Mutations in a minibinder against LptB

LptB is the ATP-binding protein of the lipopolysaccharide export system in Pseudomonadota. The target sequence is: MLRVHELTRRFGRLTALDAVSFEVAEATIHGLIGPNGSGKTTFFNLATGFLAPNGGRVFWEGGDITGLPPHAISRLGIARTFQNTSNFANLTLRENLVMAARNRVRTGALARMLHLRPARDEEAEHGRIAEAILERFGMAGLADTVAADLPGGTQKILGVAIALATAPRLLMLDEPLAGLNPAEKVQLMEILRGIREEGLTLLLIEHDMKAIMQACDRITVLSYGTLLAEGTPAEISRDPATIKAYLGTEAA

The binder is a helical miniprotein of 64 residues, with the starting sequence: MPSKYEQAYYIFQQANVPEDDEDYYEEIKETLRKYFLELGLSEEKFEKFYKAYKKGKLAKFLKQ

In silico complex, binder last:
């Protein structure tokens, strides 16, 4: 689905990513992990078009998307969770989801996943999408609550719901489990697995190795801007190079 | 159809400025500026919109 070939990004003399290559398979939860400063966020900014690479290519379903602007990448169905929860906190849950639905990619995949019938009135359709997503996330009773009145963990889960309402084909998540209590982590992991089983592809950044072991099907490990390892959660948990890279940053 | 401000809102909200933002700030801001102007919105409105985005108050523009 997404393929990255020798992707390179420099900032002056610093090489943030150095010839990184990997693939994200369709209908999987793919983890991108590594210590702070490993290049994970730089990769997300490159893949979503907010930064341009110095070298390498990004391919989407076999087509070269390298250097496309963010709105063009968004129209391909590549969506990223909102980076600042305060920007959606002033709206109700319903308002947030109706807006997201209004901005969705119109492939019909979201309506099929939610088992929605076609509607003639677009605003009525946006409302039904919002209600169906709230139901799926267990938040239907909170629809008219202002998001700021929710606990921080619940606001983060709403951020995932907002991104889903845009009908993505690839959902990119920035540390979605970070800061959640154990019950919230279980809730979110169940939602993500259900979304994956409906055929959605997920790519997530995580710092916490334990969290990623529970959520992902495959893992790519970055260290100092280079690919360090790839594999299943089990393989990565036993990988000496990966363990060493995390000890080098966490032992300090 | 979403309004021009709503379209900008959805793109701006996905932008991430890393903790060492000196290396990224101007490039990401220029990418956002280019899109905002391509939507037909003014440079003056961009500065206000971007400031609101940075402060987490962007939803106010959607209701105005």
């Amino acid at each position: 689905m997404l393929r990255v070939h020798e992707l390179t990004r420099r900032f002056g003399r610093l090489t943030a990513l150095d010839a990184v290559s990997f693939e994200v398979a369709e209908a999987t939860i793919h983890g991108l992990i590594g210590p702070n400063g490993s290049g994970k966020t730089t990769f997300f900014n490159l893949a979503t078009g907010f930064l341009a690479p110095n070298g390498g290519r990004v391919f989407w379903e076999g087509g070269d998307i390298t250097g496309l602007p963010p709105h063009a990448i968004s129209r391909l169905g590549i969506a990223r969770t909102f980076q600042n929860t305060s920007n959606f906190a002033n709206l109700t849950l319903r308002e947030n989801l109706v807006m997201a639905a209004r901005n969705r990619v119109r492939t019909g995949a979201l309506a099929r996943m939610l088992h929605l019938r076609p509607a003639r009135d677009e605003e009525a359709e946006h409302g039904r999408i919002a209600e169906a997503i709230l139901e799926r996330f267990g938040m239907a009773g909170l629809a008219d609550t202002v998001a700021a009145d929710l606990p921080g963990g619940t606001q983060k889960i709403l951020g995932v719901a907002i991104a889903l309402a845009t009908a993505p084909r690839l959902l990119m998540l920035d540390e979605p489990l970070a800061g959640l209590n154990p019950a919230e982590k279980v809730q979110l992991m169940e939602i993500l697995r259900g979304i994956r089983e409906e055929g959605l592809t997920l790519l997530l950044i995580e710092h916490d190795m334990k969290a990623i072991m529970q959520a992902c099907d495959r893992i790519t490990v970055l260290s100092y801007g280079t690919l360090l390892a790839e594999g299943t959660p089990a393989e990565i948990s036993r990988d000496p190079a990966t363990i060493k890279a995390y000890l080098g940053t966490e032992a300090a | 159809m979403p309004s021009k401000y709503e379209q900008a809102y959805y793109i701006f909200q996905q932008a991430n400025v890393p903790e060492d933002d000196e290396d990224y700030y101007e490039e990401i801001k220029e990418t956002l500026r280019k899109y905002f102007l391509e939507l037909g919105l003014s440079e003056e409105k961009f500065e206000k919109f971007y400031k609101a985005y940075k402060k987490g108050k962007l939803a106010k523009f959607l209701k105005q």

The site on the target has an aromatic residue on either side. Target F50, with L51, P70 and H71, meets binder helices 1 and 2, while target F82, with M99, A100, R102 and N103, meets helix 1. Target R80, Q83 and N87 offer hydrogen bonds, and target R9 and F11 lie against helix 2.

All structures and outcomes here are computed, and none has been tested by experiment. Each mutant is made from the incumbent, the best design up to that point, and its mutations are carried forward only if it displaces that design.

The G56→E mutant is predicted to engage the target far less strongly than the incumbent. Binder G56 sits in a loop and only grazes target N84, S86 and N87, yet with glutamate there the binder cannot be placed reliably. Glycine takes little room and permits unusual backbone angles, and the loop may need either property.

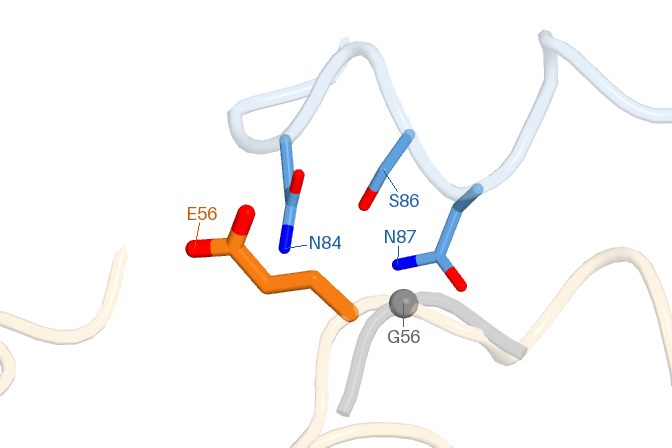
G56→E laid onto the earlier pose near target N84, S86 and N87, with the old side chain gray, the new one orange and target residues blue. In every panel, a dashed line is a polar contact in that particular model; a bond that most other predictions lack is treated as absent in the text.

The mutant with Q14→H, Y35→H and E38→Y performs far worse than the incumbent in the prediction, and its position is uncertain. Binder Q14, in helix 1, lies against target F50, R80 and F82 and exchanges hydrogen bonds with R80. In helix 2, binder Y35 rests on target H71, which binder E38 just brushes. A rigid histidine may fail to reproduce the glutamine's bonding, but the effects cannot be separated.

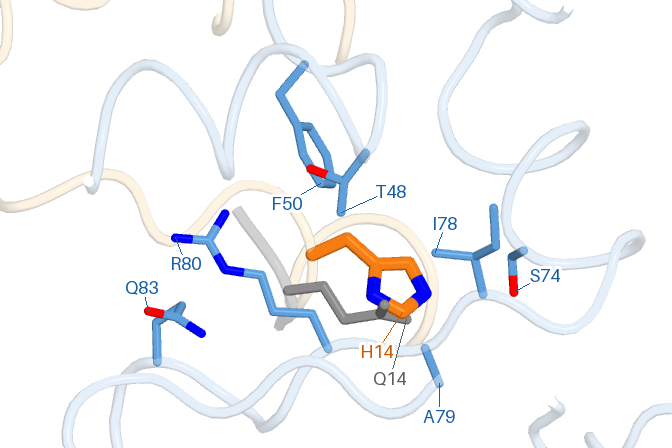
Q14→H laid onto the earlier pose, with target F50, R80 and Q83.

With I11→T, P18→V and K63→E, predicted binding deteriorates. Binder I11, in helix 1, spans target F50, P70 and H71, whereas the smaller, more polar threonine reaches only F50. Binder loop position 18 has no lasting contact in either form, and position 63 in helix 4 loses a faint touch on target L91. Reduced nonpolar coverage at position 11 is a plausible cause, though it is not isolated.

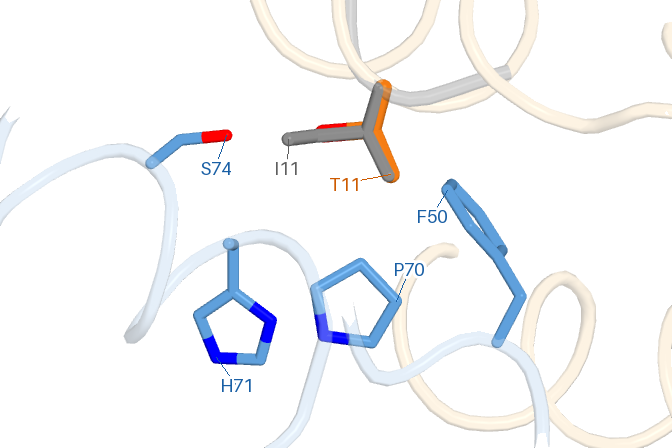
I11→T beside target F50, P70 and H71.

For E6→A, Q13→Y and N16→I, the predicted result is much weaker binding. In the incumbent, E6 of helix 1 forms a salt bridge with target R102, Q13 hydrogen-bonds to target N87, and N16 in the following loop bonds to target Q83. The mutations remove the carboxylate and amides responsible, which together may explain why no dependable arrangement emerges.

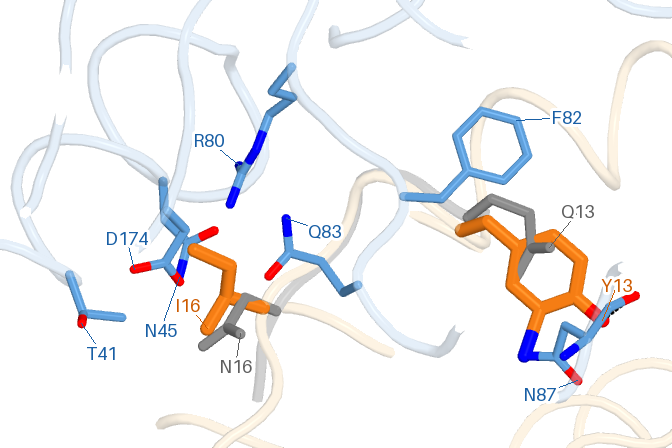
Q13→Y and N16→I among target T41, N45, F82, Q83 and N87.

Following L58→V, the binder is expected to hold the target far less tightly. Binder L58, in helix 4, hydrogen-bonds through its backbone to target N87, while valine merely skims target A89. Helix 1 suffers too: binder Y9 and Y10 leave target F82, and binder Q13 loses its backbone bond with target Q83. Valine branches close to the backbone and may shift how the helices sit together.

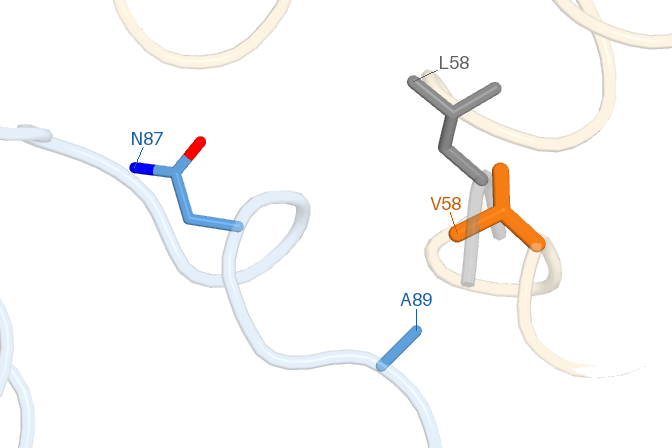
L58→V with target N87 and A89.

The Q13→R mutant, as modelled, binds much worse. Binder Q13 fits against target F82 and N87, bonding to N87 with its side chain and to target Q83 backbone to backbone. With arginine, the binder has no well-defined placement. A long, charged side chain probably cannot use the space that suits a neutral amide.

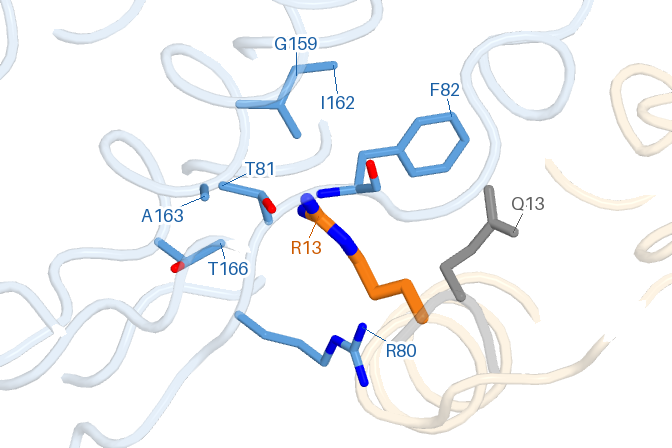
Q13→R with target R80, T81, F82 and T166.

The Q13→H mutant is computed to engage the target far less strongly than the incumbent. Its docking is too uncertain to show whether the contacts with target F82, Q83 and N87 survive. Histidine can form hydrogen bonds and is mostly uncharged, so the result suggests that shape matters here as well as polarity.

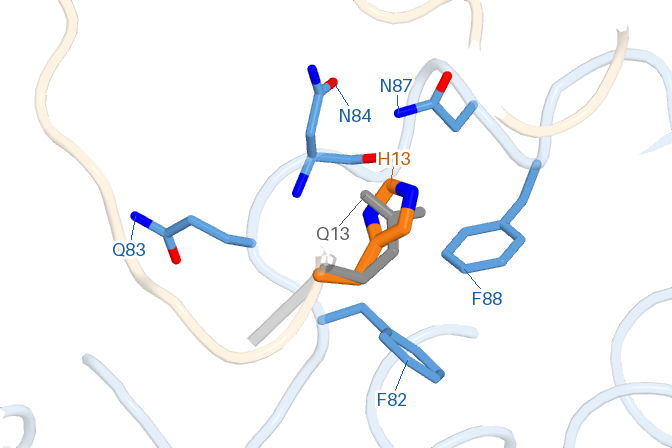
Q13→H with target F82, Q83 and N87.

Against the target, the L32→V mutant is predicted to perform far worse. Binder L32 reaches from helix 2 to target F50, and the shorter valine has no persistent contact. Both are hydrophobic, so reach seems to count, although valine's poorer fit to a helix may contribute.

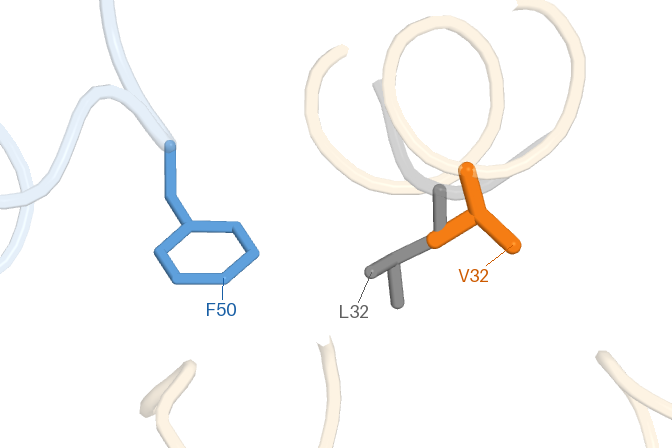
L32→V beside target F50.

With E6→Q, N16→S and T31→L, modelled binding deteriorates sharply and the complex becomes ill defined. Glutamine lacks the charge that pairs binder E6 with target R102, and serine is shorter than the asparagine that reaches target Q83. In helix 2, leucine lacks the hydroxyl that links binder T31 to the backbone of target F50. Any of these losses could be responsible.

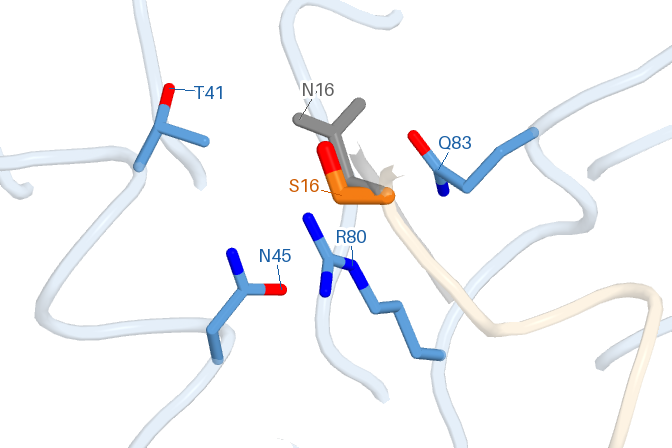
N16→S near target T41, N45 and Q83.

For P2→V, I11→N and Y35→I, the expected result is much poorer binding. Binder P2, near the chain's start, leans on target R102 and N103, while binder I11 and Y35 between them cover target F50, P70 and H71. The mutant yields no trustworthy placement. A polar amide is probably a poor partner for this ring-rich patch, but its share of the loss is unknown.

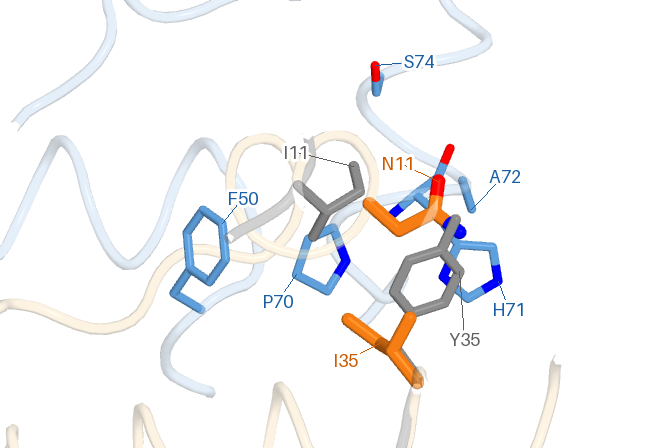
I11→N and Y35→I laid onto the earlier pose, with target F50, P70 and H71.

Following L32→P, K57→Y and L62→V, the binder is expected to bind far less tightly. In the incumbent, L32 meets target F50, and in helix 4 the backbone of K57 bonds to target N87 while L62 touches target M99. Where the mutant sits is unclear. Proline inside helix 2 is a natural suspect because it interrupts helical hydrogen bonding, and even valine alone is costly at that position.

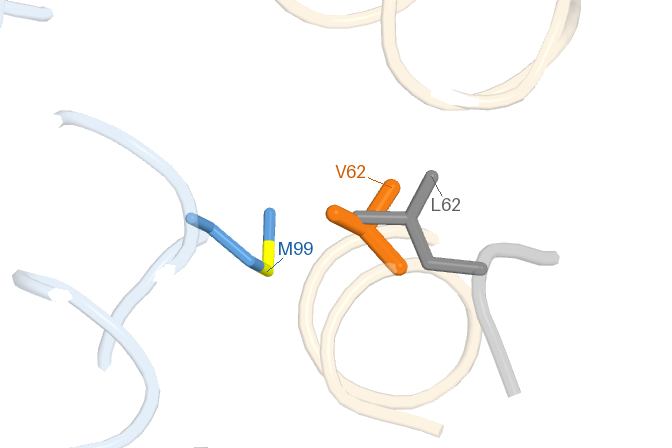
L62→V laid onto the earlier pose beside target M99.

The E6→D mutant binds much worse in the prediction, with no settled position on the target. Binder E6 lies along target M99, pairs with target R102 and hydrogen-bonds to target N103. Aspartate keeps the charge but is one methylene shorter, which suggests that the carboxylate must be presented at a particular distance from the helix.

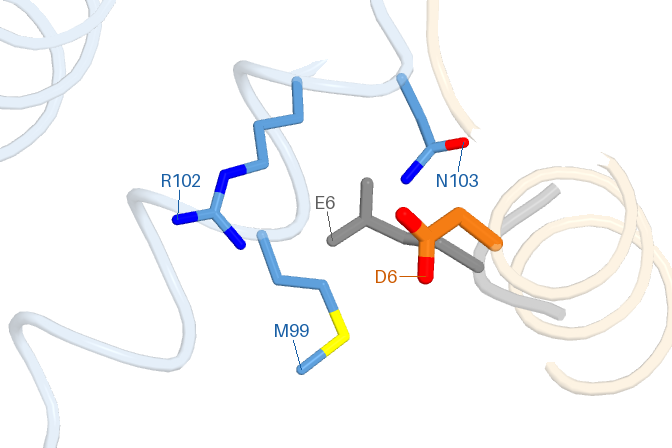
E6→D with target M99, R102 and N103.

The Q13→N mutant is predicted to engage the target more strongly, and it becomes the incumbent. Asparagine preserves the fit against target F82 and N87, the backbone bond with target Q83 and the side-chain bond to N87, so these contacts do not explain the gain. Given the arginine and histidine results, the position appears to suit a compact amide, and the shorter one may lose less freedom on binding.

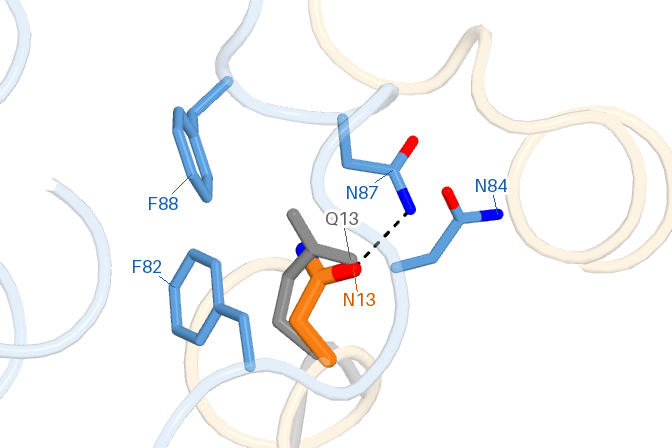
Q13→N with target F82, N84, N87 and F88.

Against the target, the A15→Y mutant is computed to perform far worse than this new incumbent. Binder A15, in the loop after helix 1, sets its methyl group against target F50. With tyrosine the complex is no longer reliably defined, probably because there is too little room for a ring.

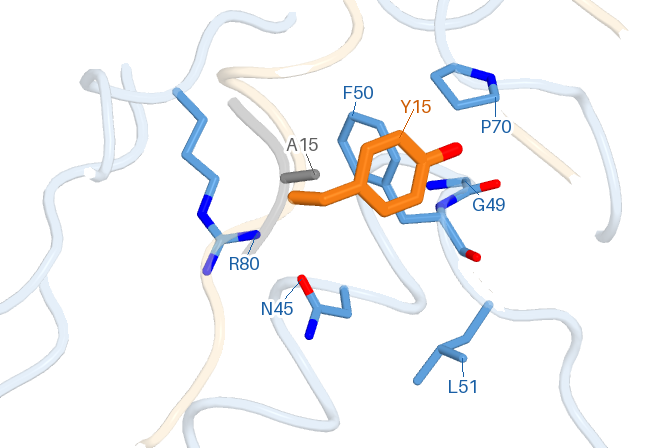
A15→Y laid onto the earlier pose, with target N45, F50, L51 and R80.

With Q14→N, predicted binding falls steeply. Asparagine still touches target F50 and R80, and its backbone still bonds to R80, but the bond from its side chain to the R80 backbone is gone. A new salt bridge between binder K63 and target E95 does not compensate. The shortening that helps at binder position 13 seems here to leave the amide short of its partner.

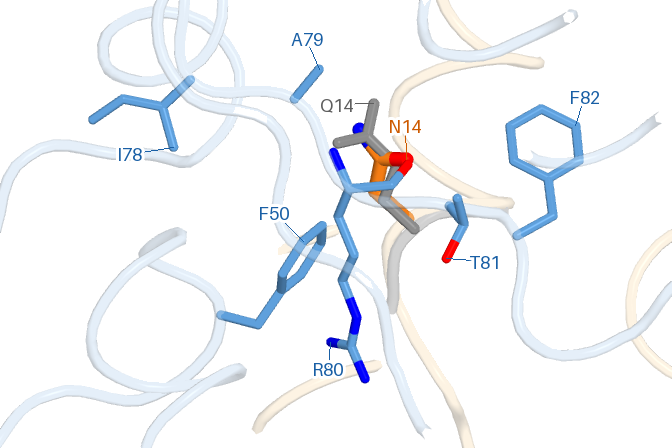
Q14→N with target F50, R80 and F82.

For D21→N, Y24→E and A59→S, the predicted result is better binding, and all three pass into the incumbent. In helix 4, binder A59 only brushes target N87 and N90, whereas serine hydrogen-bonds to N90. In helix 2, glutamate keeps the tyrosine's contacts with target F11 and L51 and its bond to target N45. Binder loop position 21, formerly without a stable partner, now grazes target F11 and L14, and binder D23 settles against F11. The gain could come from either end of the interface.

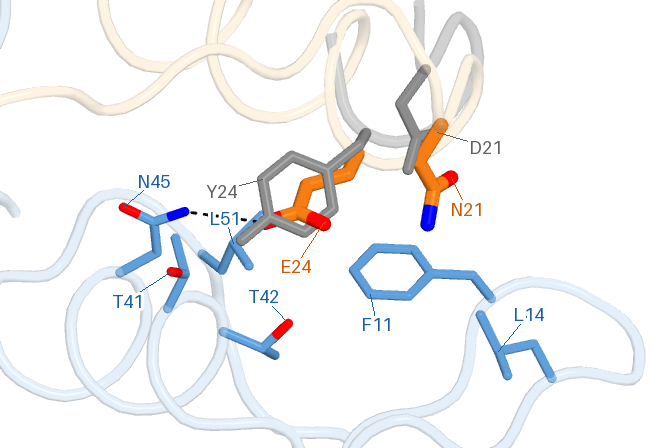
Y24→E and D21→N with target F11, L14, N45 and L51.

Following A15→I, D23→A and I28→V, the binder is expected to hold the target much less tightly. Binder I15 touches target N45 as well as F50, and in helix 2, A23 still meets target F11 and V28 still meets target F50 and L51. Binder E24, S59 and K63 even gain hydrogen bonds. However, binder Q14 loses target F50, and binder E27 loses its bond to the backbone of target A52. Crowding at position 15 would agree with the tyrosine result, though the other mutations may share the blame.

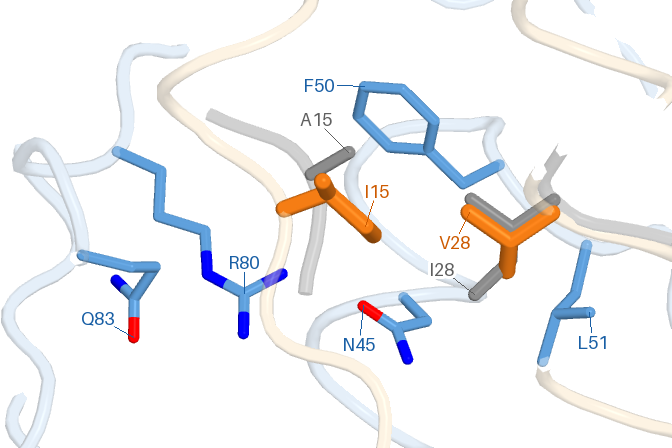
I28→V and A15→I with target N45, F50 and L51.

The mutant with Y9→F, Y10→M and D23→E binds better as modelled, and replaces the incumbent. In helix 1, phenylalanine gives up a hydroxyl bond to the backbone of target N87 but adds target F88 to its contacts with F82, N87 and M99. Methionine keeps target F82, M99, A100 and N103, losing target T166 and a bond to the A100 backbone. Binder E23 stays on target F11 and, being longer than aspartate, gains a salt bridge with target R9 and a bond to the backbone of target G12.

Elsewhere, binder S59 trades a bond to the side chain of target N90 for bonds to the N87 backbone and contact with F88. Binder N13 fits less closely against target N87, and binder L62 leaves target M99. Both the new charge pair and the less polar face of helix 1 could help, and neither is tested alone.

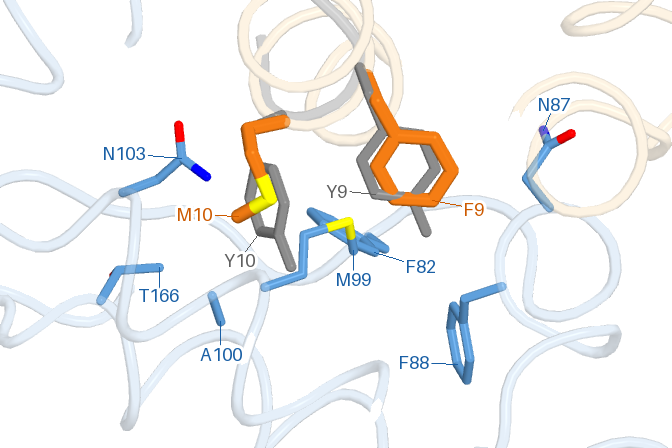
Y10→M and Y9→F with target F82, F88, M99, A100 and N103.

This design is the best overall and is predicted to bind far better than the start. It carries Y9→F, Y10→M, Q13→N, D21→N, D23→E, Y24→E and A59→S, giving the sequence: MPSKYEQAFMIFNQANVPEDNEEEYEEIKETLRKYFLELGLSEEKFEKFYKAYKKGKLSKFLKQ

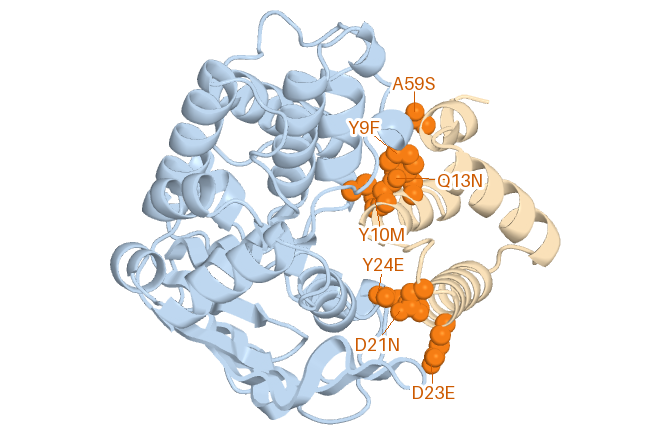
The whole final complex, with the target pale blue, the binder pale orange and side chains that differ from the start as orange spheres.

The predictions favor a binder that covers target F50 and F82 with nonpolar side chains of well-matched size. Around F50, these are binder I11, I28, a small A15 and a full-length L32. Around F82 and target M99, binder F9 and M10 serve without hydroxyls. Among the polar positions, length matters as much as chemistry: glutamate at binder position 6 for target R102, asparagine at 13 for target N87, and glutamine at 14 for the backbone of target R80. Glutamate at binder position 23 near target R9, and serine at 59 beside target N87 to N90, are also favored, though only as parts of combined changes.

The predictions disfavor shortening binder E6, Q14 or L32, placing arginine or histidine at 13, and adding bulk at 15. They also favor keeping binder G56 and L58, where glutamate and valine respectively are very costly even though the original residues touch little of the target.